The target is alpha-ribazole kinase from a Tissierellia bacterium.

Target sequence: MTIKRFRDLTLFDVEATTFLLACDSIGGIGAKEADVIKVSEEVVGYFLCRVPLMELLSQGVSPGVAVLTLANEKTPTAEGVYRGVAMALEEIGIDPSMILNGSTEENIPTIQTGIGITLIGATGKDFAFSSSPSGSQIYALGIPKVGDAVLEDKGEIVPLALITELKQNKDIFELLPVGSKGCIYEANELARTSGLRFKEADTLPSWAHDSAGPACVVLATVDHPDVLKGVEVPTTLLGTLVDA

Starting minibinder, 63 residues: HDDAGDDDDFLRFLAFIISQLERALPRLERRQARNPDDSEIRRQIQFIRRVIRRLERIVREYR

Predicted starting complex, target first:
């Protein structure tokens, strides 16, 4: 078994099947005594799952296995986190009982939230990451948000269902979720993996470098803006891909 | 937990989730119209409608 890495994804082949793995972790955010940011366990679980889910869906792969590992007790922490993870999976029509399992820490009391998830999806042996041709335009879909602003959003962050729909559009070359490092960082990463250079637009939004939190923004590469007609979140030109 | 801040955050969270689910349905319905024989899309639509009903009931009883 040979393991490959591409951006934040891990891949391996078994016979004619390629498996893609995406993971994320959260520490110090939740309802435990020593958590730095206090939120309910369901909120933590939802966003823990949403980030790697965006990574798989952006590649056109749905998860077939979800493994949740918690350095925390089953009751109350893991039960709440499981409900949040389940809600993320339910958002894209997956029954959590079919794919979700996990492990908790029952012997050692812990006072700070410490949790991780790994999502695994399968695709065919001919799977290849898309690349964007020279001359492509890069758009940010959605507006970066963090903290309470995420839950108060009024249609400005990217819903999971939009990614599934966009991946069906052959005129979109790539989709790349944006997290804590921001849109410009990810635009340069997209250019690098396509063997190109990112040329910024003459005017960038003030939030171009802001954290997009739990993948509130997705980059899309297209050859013209008409491809994104009808997308129901804000779309913003960030620049173009040019020859190095 | 039972903190008043946690209750407000949980209700905002459920409203956010219901909103995401309601935004997903028109997309799936358009896909089904283009693929009327695809039973998996039909199952997804029915599943999401059940989830919305469940969550809306939780919100009503919680308030």
């Amino acid at each position: 078994m040979t393991i490959k890495r591409f951006r934040d994804l891990t891949l391996f082949d078994v016979e004619a099947t390629t498996f893609l793995l995406a993971c994320d972790s959260i520490g110090g955010i939740g309802a435990k005594e020593a958590d730095v940011i206090k939120v309910s366990e369901e909120v933590v679980g939802y966003f823990l799952c949403r980030v790697p889910l965006m990574e798989l869906l952006s590649q056109g792969v749905s998860p077939g296995v979800a493994v949740l590992t918690l350095a925390n007790e089953k009751t109350p922490t893991a039960e709440g986190v499981y409900r949040g993870v389940a809600m993320a999976l339910e958002e894209i029509g997956i029954d959590p009982s079919m794919i979700l399992n996990g492990s908790t820490e029952e012997n050692i009391p812990t006072i700070q939230t410490g949790i991780g998830i790994t999502l695994i999806g399968a695709t065919g042996k001919d799977f290849a990451f898309s690349s964007s041709p020279s001359g492509s335009q890069i758009y940010a879909l959605g507006i970066p948000k963090v903290g309470d602003a995420v839950l108060e959003d009024k249609g400005e962050i990217v819903p999971l269902a939009l990614i599934t729909e966009l991946k069906q559009n052959k005129d979109i070359f790539e989709l790349l979720p944006v997290g804590s490092k921001g849109c410009i960082y990810e635009a340069n990463e997209l250019a690098r993996t396509s063997g190109l250079r990112f040329k910024e637009a003459d005017t960038l939004p003030s939030w171009a470098h802001d954290s997009a939190g739990p993948a509130c923004v997705v980059l899309a590469t297209v050859d013209h803006p008409d491809v994104l007609k009808g997308v129901e979140v804000p779309t913003t030109l960030l620049g173009t891909l040019v020859d190095a | 937990h039972d903190d008043a801040g946690d209750d407000d955050d949980f209700l905002r969270f459920l409203a956010f989730i219901i909103s995401q689910l309601e935004r997903a349905l028109p997309r799936l319905e358009r896909r089904q119209a283009r693929n009327p024989d695809d039973s998996e899309i039909r199952r997804q639509i029915q599943f999401i409608r059940r989830v919305i009903r469940r969550l809306e009931r939780i919100v009503r009883e919680y308030r």

All structures and binding effects described here are computed predictions, not measurements.

## Position 16

With the starting design as the reference, what does F16→I do in the binder's first helix? It is predicted to weaken binding greatly. F16 lies against the target's Y46, F47, L151 and I157, whereas the mutant cannot be placed on the target with any certainty. Isoleucine is also hydrophobic, but it is shorter and branches near the backbone, so it probably cannot reach into this patch.

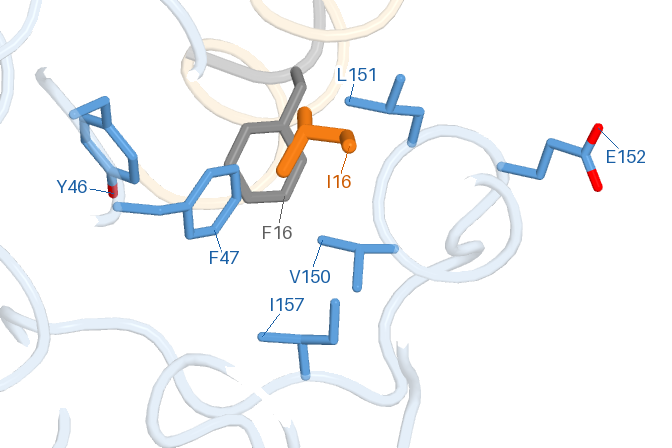
F16→I, with the old side chain in gray, the new one in orange and target residues, including Y46, F47, L151 and I157, in blue. Throughout, dashed lines are the polar contacts of just the one model drawn; the text counts only contacts that most of the models share.

## Position 27

How does R27→Y fare, farther along the same helix? Predicted binding is much stronger, and this mutant becomes the reference. Tyrosine gives up arginine's salt bridges to target E165 and E232 but still rests against A161, L162 and E165. Binder R23 gains a salt bridge to target D153 and hydrogen bonds to the G155 and I157 backbone, while binder F16 loses touch with I157. The ring may suit this partly nonpolar surface, and the new R23 bonds may contribute.

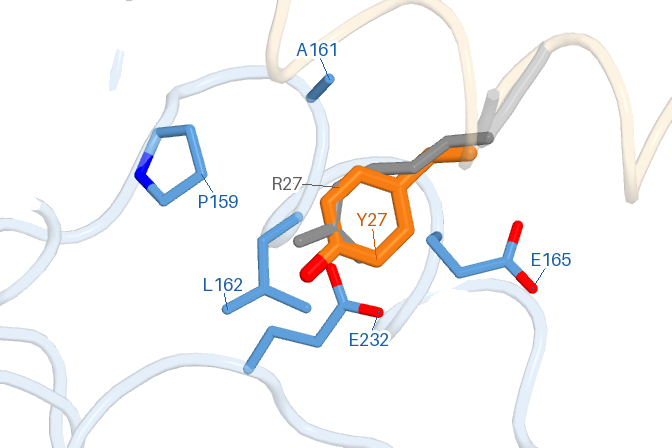
R27→Y beside target A161, L162, E165 and E232.

## Position 24

What follows from A24→K in the first helix? The mutant is a far poorer predicted binder. Alanine only grazes target E91 and A161. Lysine presses against A161, but the binder loses the links from its Q20, R34 and R43 to target E91, E165 and G93, respectively, even as F16 regains target I157. A long side chain here seems to disturb the surrounding fit.

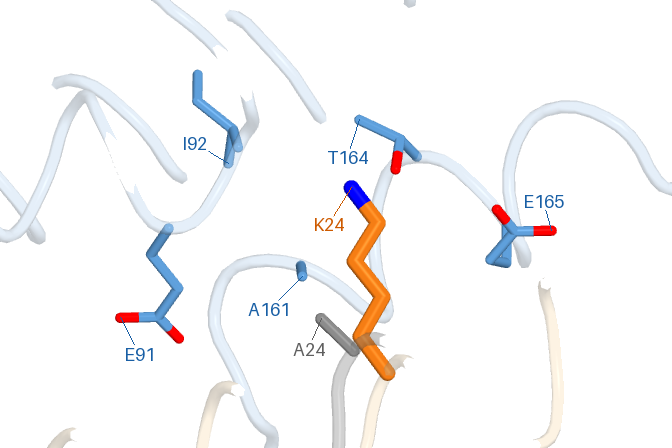
A24→K near target E91, A161 and E165.

## Position 23

What happens when R23→A shortens the preceding residue? Predicted binding is reduced. Alanine still touches target P159 but cannot form the salt bridge to D153 or the hydrogen bonds to the G155 and I157 backbone. Among other shifts, binder Q20 loses its hydrogen bond to target E91. Arginine's reach and hydrogen bond donors probably help secure this target loop.

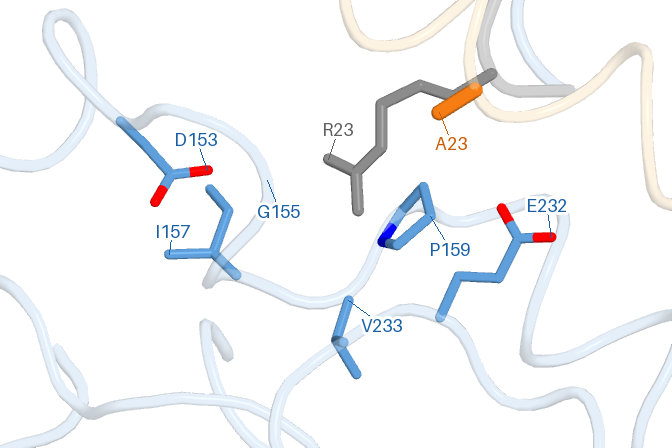
R23→A with target D153, G155, I157 and P159.

## Position 9

Does D9→E, early in the first helix, make a difference? Predicted binding is essentially unchanged, so the reference keeps D9. Aspartate has no lasting contact, while the longer glutamate reaches target V39 and forms hydrogen bonds with S40. Binder R30 meanwhile loses its salt bridge to target E232, which may offset the gain.

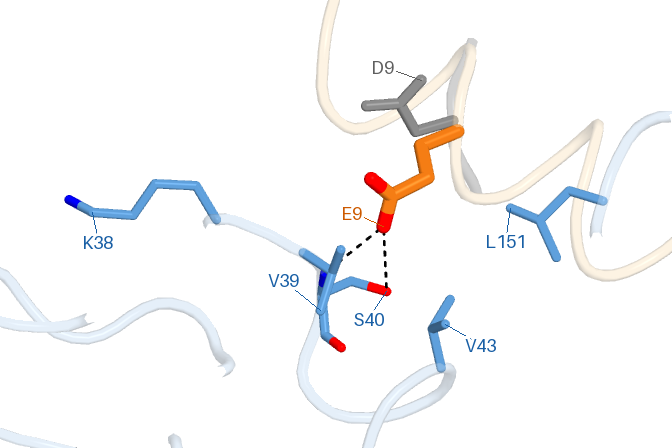
D9→E near target V39 and S40.

## Position 47

What is the effect of F47→Q in the binder's second helix? It is predicted to weaken binding. The phenylalanine ring lies across target E90, G93, I94 and D95, a stretch that glutamine only brushes. A flexible polar side chain appears to cover this surface less well than a hydrophobic one.

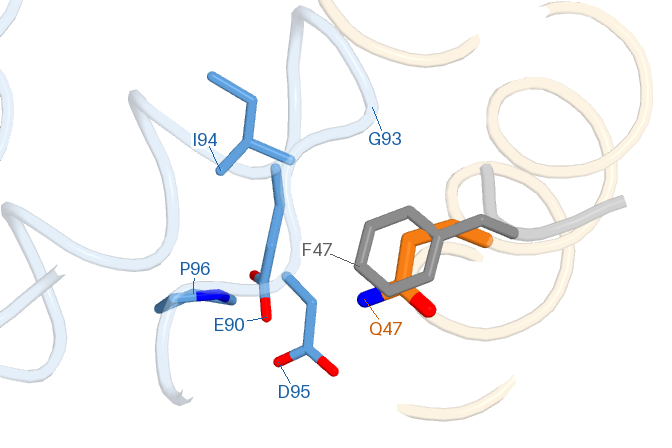
Binder F47→Q against target E90, G93, I94 and D95.

## Position 12

What if R12→L removes a charge from the first helix? Predicted binding stays about the same, and the mutation is not kept. In the reference, arginine leans on target L151, and leucine touches both L151 and E152. A hydrocarbon side chain can apparently stand in for arginine's nonpolar stem.

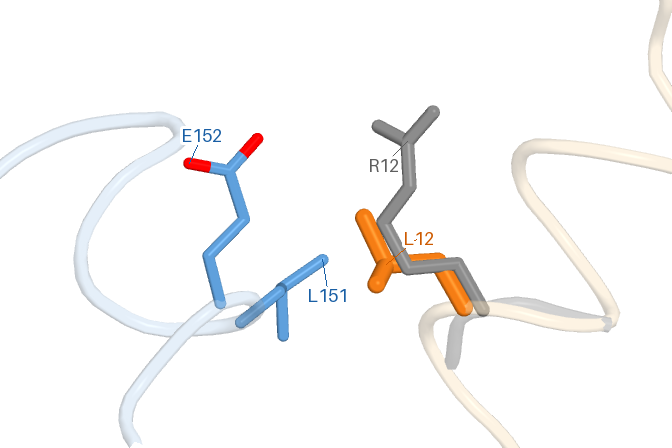
R12→L beside target L151 and E152.

## Position 17

Does trimming one carbon with I17→V matter? Yes, the mutant is a better predicted binder and becomes the reference, now R27→Y/I17→V. Both side chains sit against target Y46 and M87 from the first helix. Valine may fit more comfortably, but the unchanged contacts do not explain the gain.

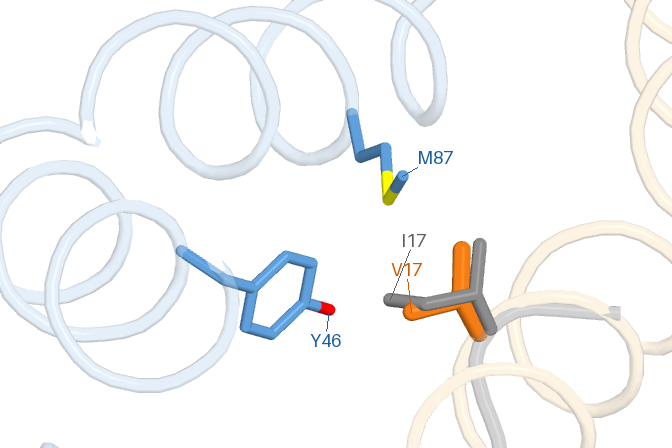
I17→V against target Y46 and M87.

## Position 20

One helical turn along, what does Q20→H do? It leaves predicted binding about where it was, and Q20 stays. Glutamine touches target E91, while histidine also hydrogen bonds to it and reaches P159. Binder R23 loses its salt bridge to target D153, so the changes may balance out.

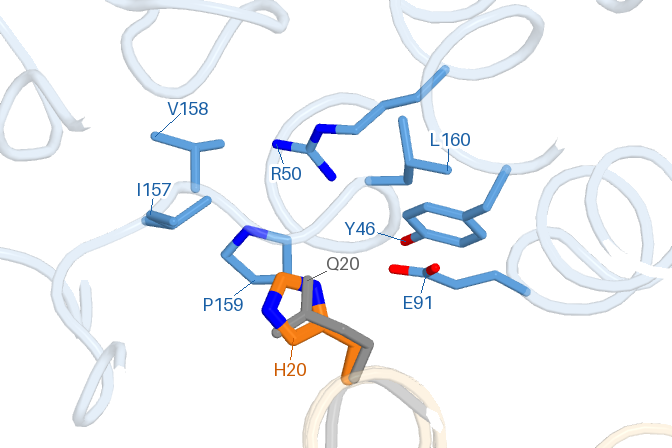
Q20→H near target E91 and P159.

## Position 12 again

How does R12→M compare with the reference? Predicted binding is practically unchanged, and arginine is retained. R12 only skims target L151 and E152 in this reference, whereas methionine settles against both. As with leucine, closer nonpolar contact here seems to add little.

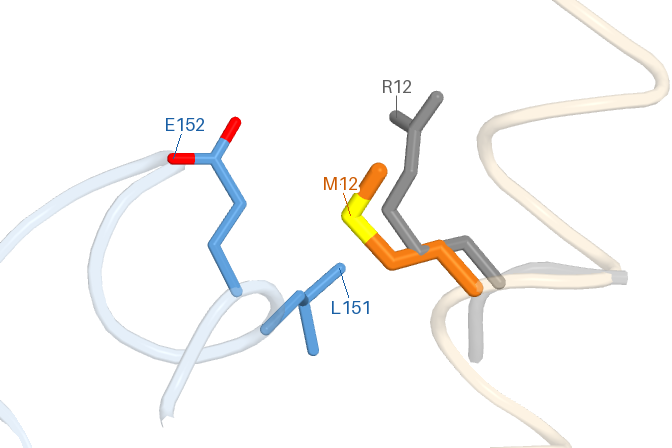
R12→M beside target L151 and E152.

## Position 21

What comes of putting an acid into the first helix with L21→D? Predicted binding is improved, and the reference becomes R27→Y/I17→V/L21→D. Leucine rests against target E91, and aspartate puts a negative charge near that same glutamate, which would normally be unfavorable. Binder I48 gains contact with target G93, perhaps reflecting a small adjustment of the second helix, but the contacts do not clearly account for the result.

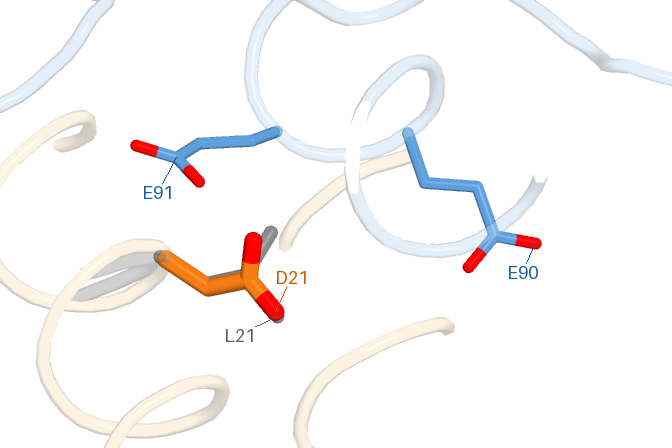
L21→D near target E90 and E91.

## Position 28

Does the polar substitution L28→N change anything? Predicted binding is much the same, so L28 remains. Neither side chain at this first-helix position makes lasting contact with the target, which probably explains the indifference.

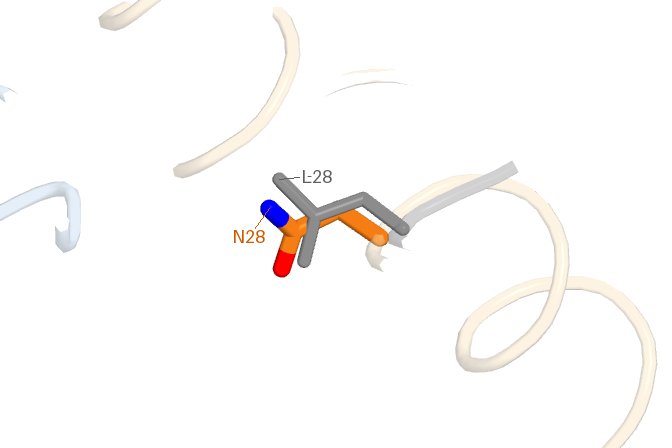
L28→N, with no target residue near enough to be drawn.

## Position 16 again

What does methionine do in F16→M? Predicted binding is about level with the reference, which keeps F16. Methionine holds on to target Y46 and F47 but lets go of V150, L151 and I157. Elsewhere, binder R12 meets target E152, and binder Q20 and Y27 gain hydrogen bonds to the target backbone at V158 and E232. Unlike isoleucine, methionine is long and unbranched, which may let it reach the target's aromatic rings.

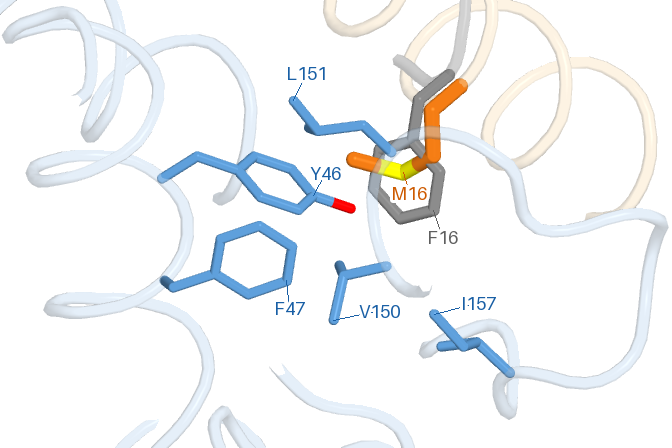
F16→M among target Y46, F47, V150, L151 and I157.

## Position 24 again

How does the interface respond to A24→V? Predicted binding is far weaker. Where alanine hardly meets the target, valine contacts its P159, A161 and L162, and the binder shifts position. Binder Q20 and D21 gain contacts, but R12, F13 and L14 lose theirs with target L151, E42 and M87, respectively. Taken with the lysine mutant, this suggests that there is room only for a small residue.

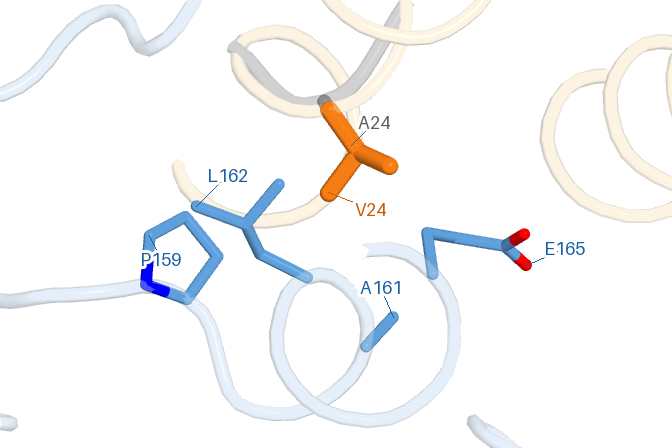
A24→V near target P159, A161 and L162, with the old binder superimposed on the new pose.

## Position 10

What about F10→L, near the start of the first helix? The mutant is neither a better nor a poorer predicted binder to any clear degree, and F10 stays. Phenylalanine lies against target E42, which leucine scarcely reaches. That contact therefore seems to contribute little.

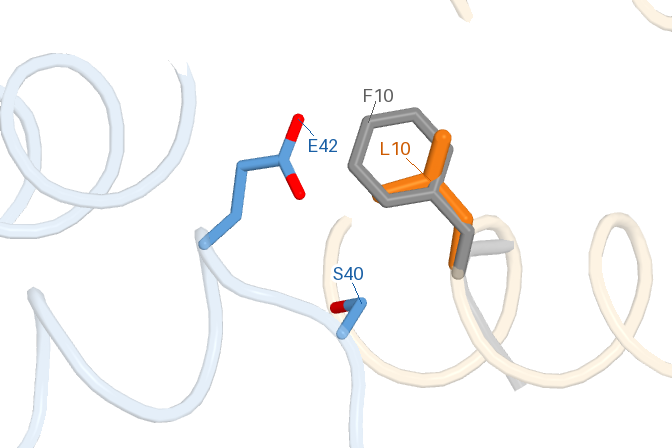
F10→L near target S40 and E42.

## Position 47 again

Where does F47→I leave the binder? Predicted binding is roughly unchanged, and the mutation is set aside. Isoleucine keeps contact with target G93 and D95 but not E90 or I94. Binder Q44 and I48 pick up target G93 and E91, respectively, while binder R43 loses its hydrogen bond to the G93 backbone. Given the glutamine result, hydrophobic character may matter more here than an aromatic ring.

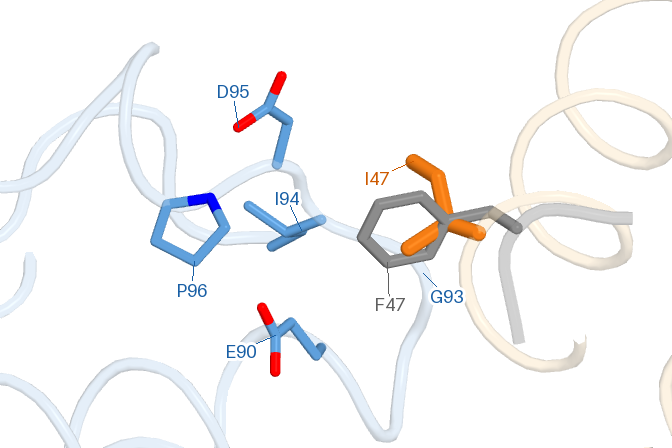
Binder F47→I against target E90, G93, I94 and D95.

## Position 48

What does I48→R bring to the second helix? It makes no clear difference to predicted binding, so I48 is retained. Isoleucine touches target G93, while arginine also reaches I92 and hydrogen bonds to the E91 and I92 backbone. Binder R31 and Q44 gain hydrogen bonds as R43 loses its own to target G93. The cost of drawing polar groups out of water may cancel the benefit.

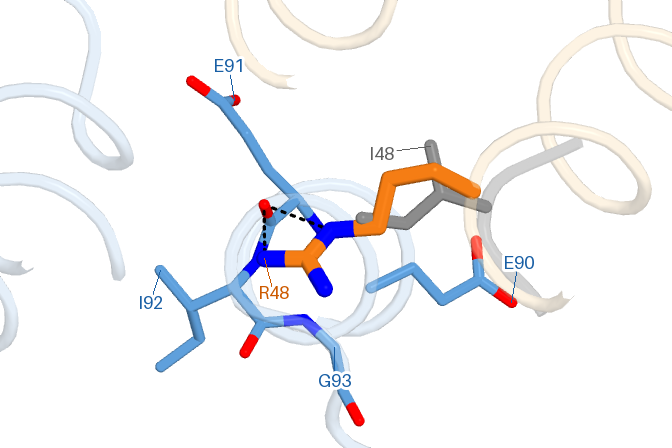
I48→R beside target E91, I92 and G93.

## Position 20 again

How does a nonpolar residue fare in Q20→M? Predicted binding is about the same, and the reference stands. Methionine keeps glutamine's contact with target E91 and adds P159, while binder R12 slips away from target L151. Together with histidine, this suggests a position that tolerates varied chemistry.

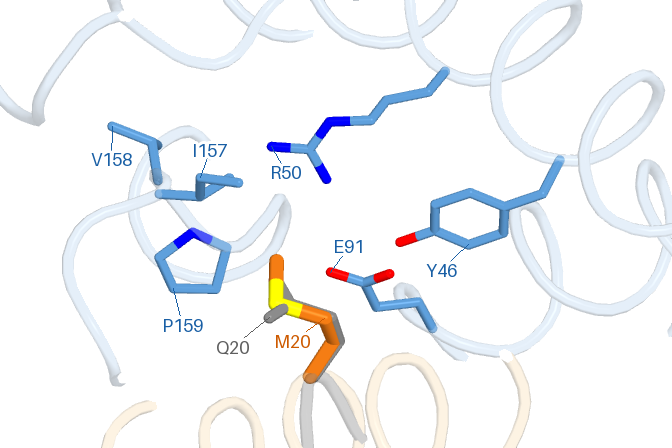
Q20→M near target E91 and P159.

## What the predictions favor

The best design carries I17→V/L21→D/R27→Y and is a far better predicted binder than the starting one, with a confidently modelled interface.

Final sequence: HDDAGDDDDFLRFLAFVISQDERALPYLERRQARNPDDSEIRRQIQFIRRVIRRLERIVREYR

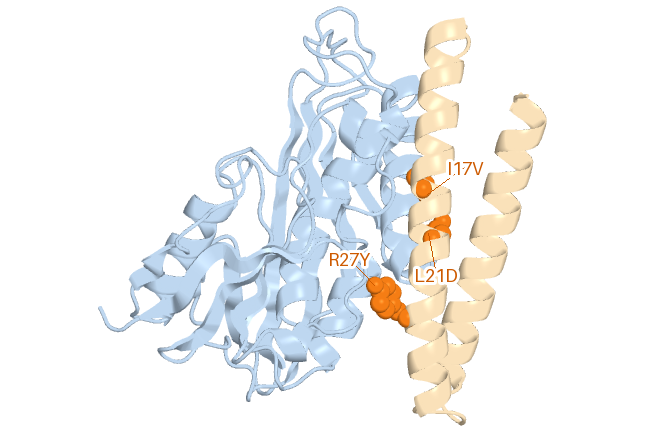
The final complex, with the target in pale blue, the binder in pale orange and the side chains of I17→V/L21→D/R27→Y as orange spheres.

The predictions favor a hydrophobic face on the binder's first helix, where F13, L14, F16 and V17 cover the target around Y46, F47, M87 and L151. Binder position 16 appears to need reach, supplied by phenylalanine or methionine, while position 17 prefers valine to isoleucine. Farther along, they favor arginine at 23 to bond with the target's D153 to I157 loop, a small alanine at 24, and tyrosine at 27 over target A161, L162 and E165. Aspartate is preferred to leucine at 21, for unclear reasons. On the second helix, position 47 does best with a hydrophobic side chain, phenylalanine or isoleucine, against target G93 and D95.

The binder changes to avoid are isoleucine at 16, alanine at 23, larger residues such as lysine or valine at 24, and glutamine at 47. The substitutions tried at 9, 10, 12, 20, 28 and 48 leave predicted binding about the same, even though several add contacts, so an extra contact alone is a poor reason to keep a mutation.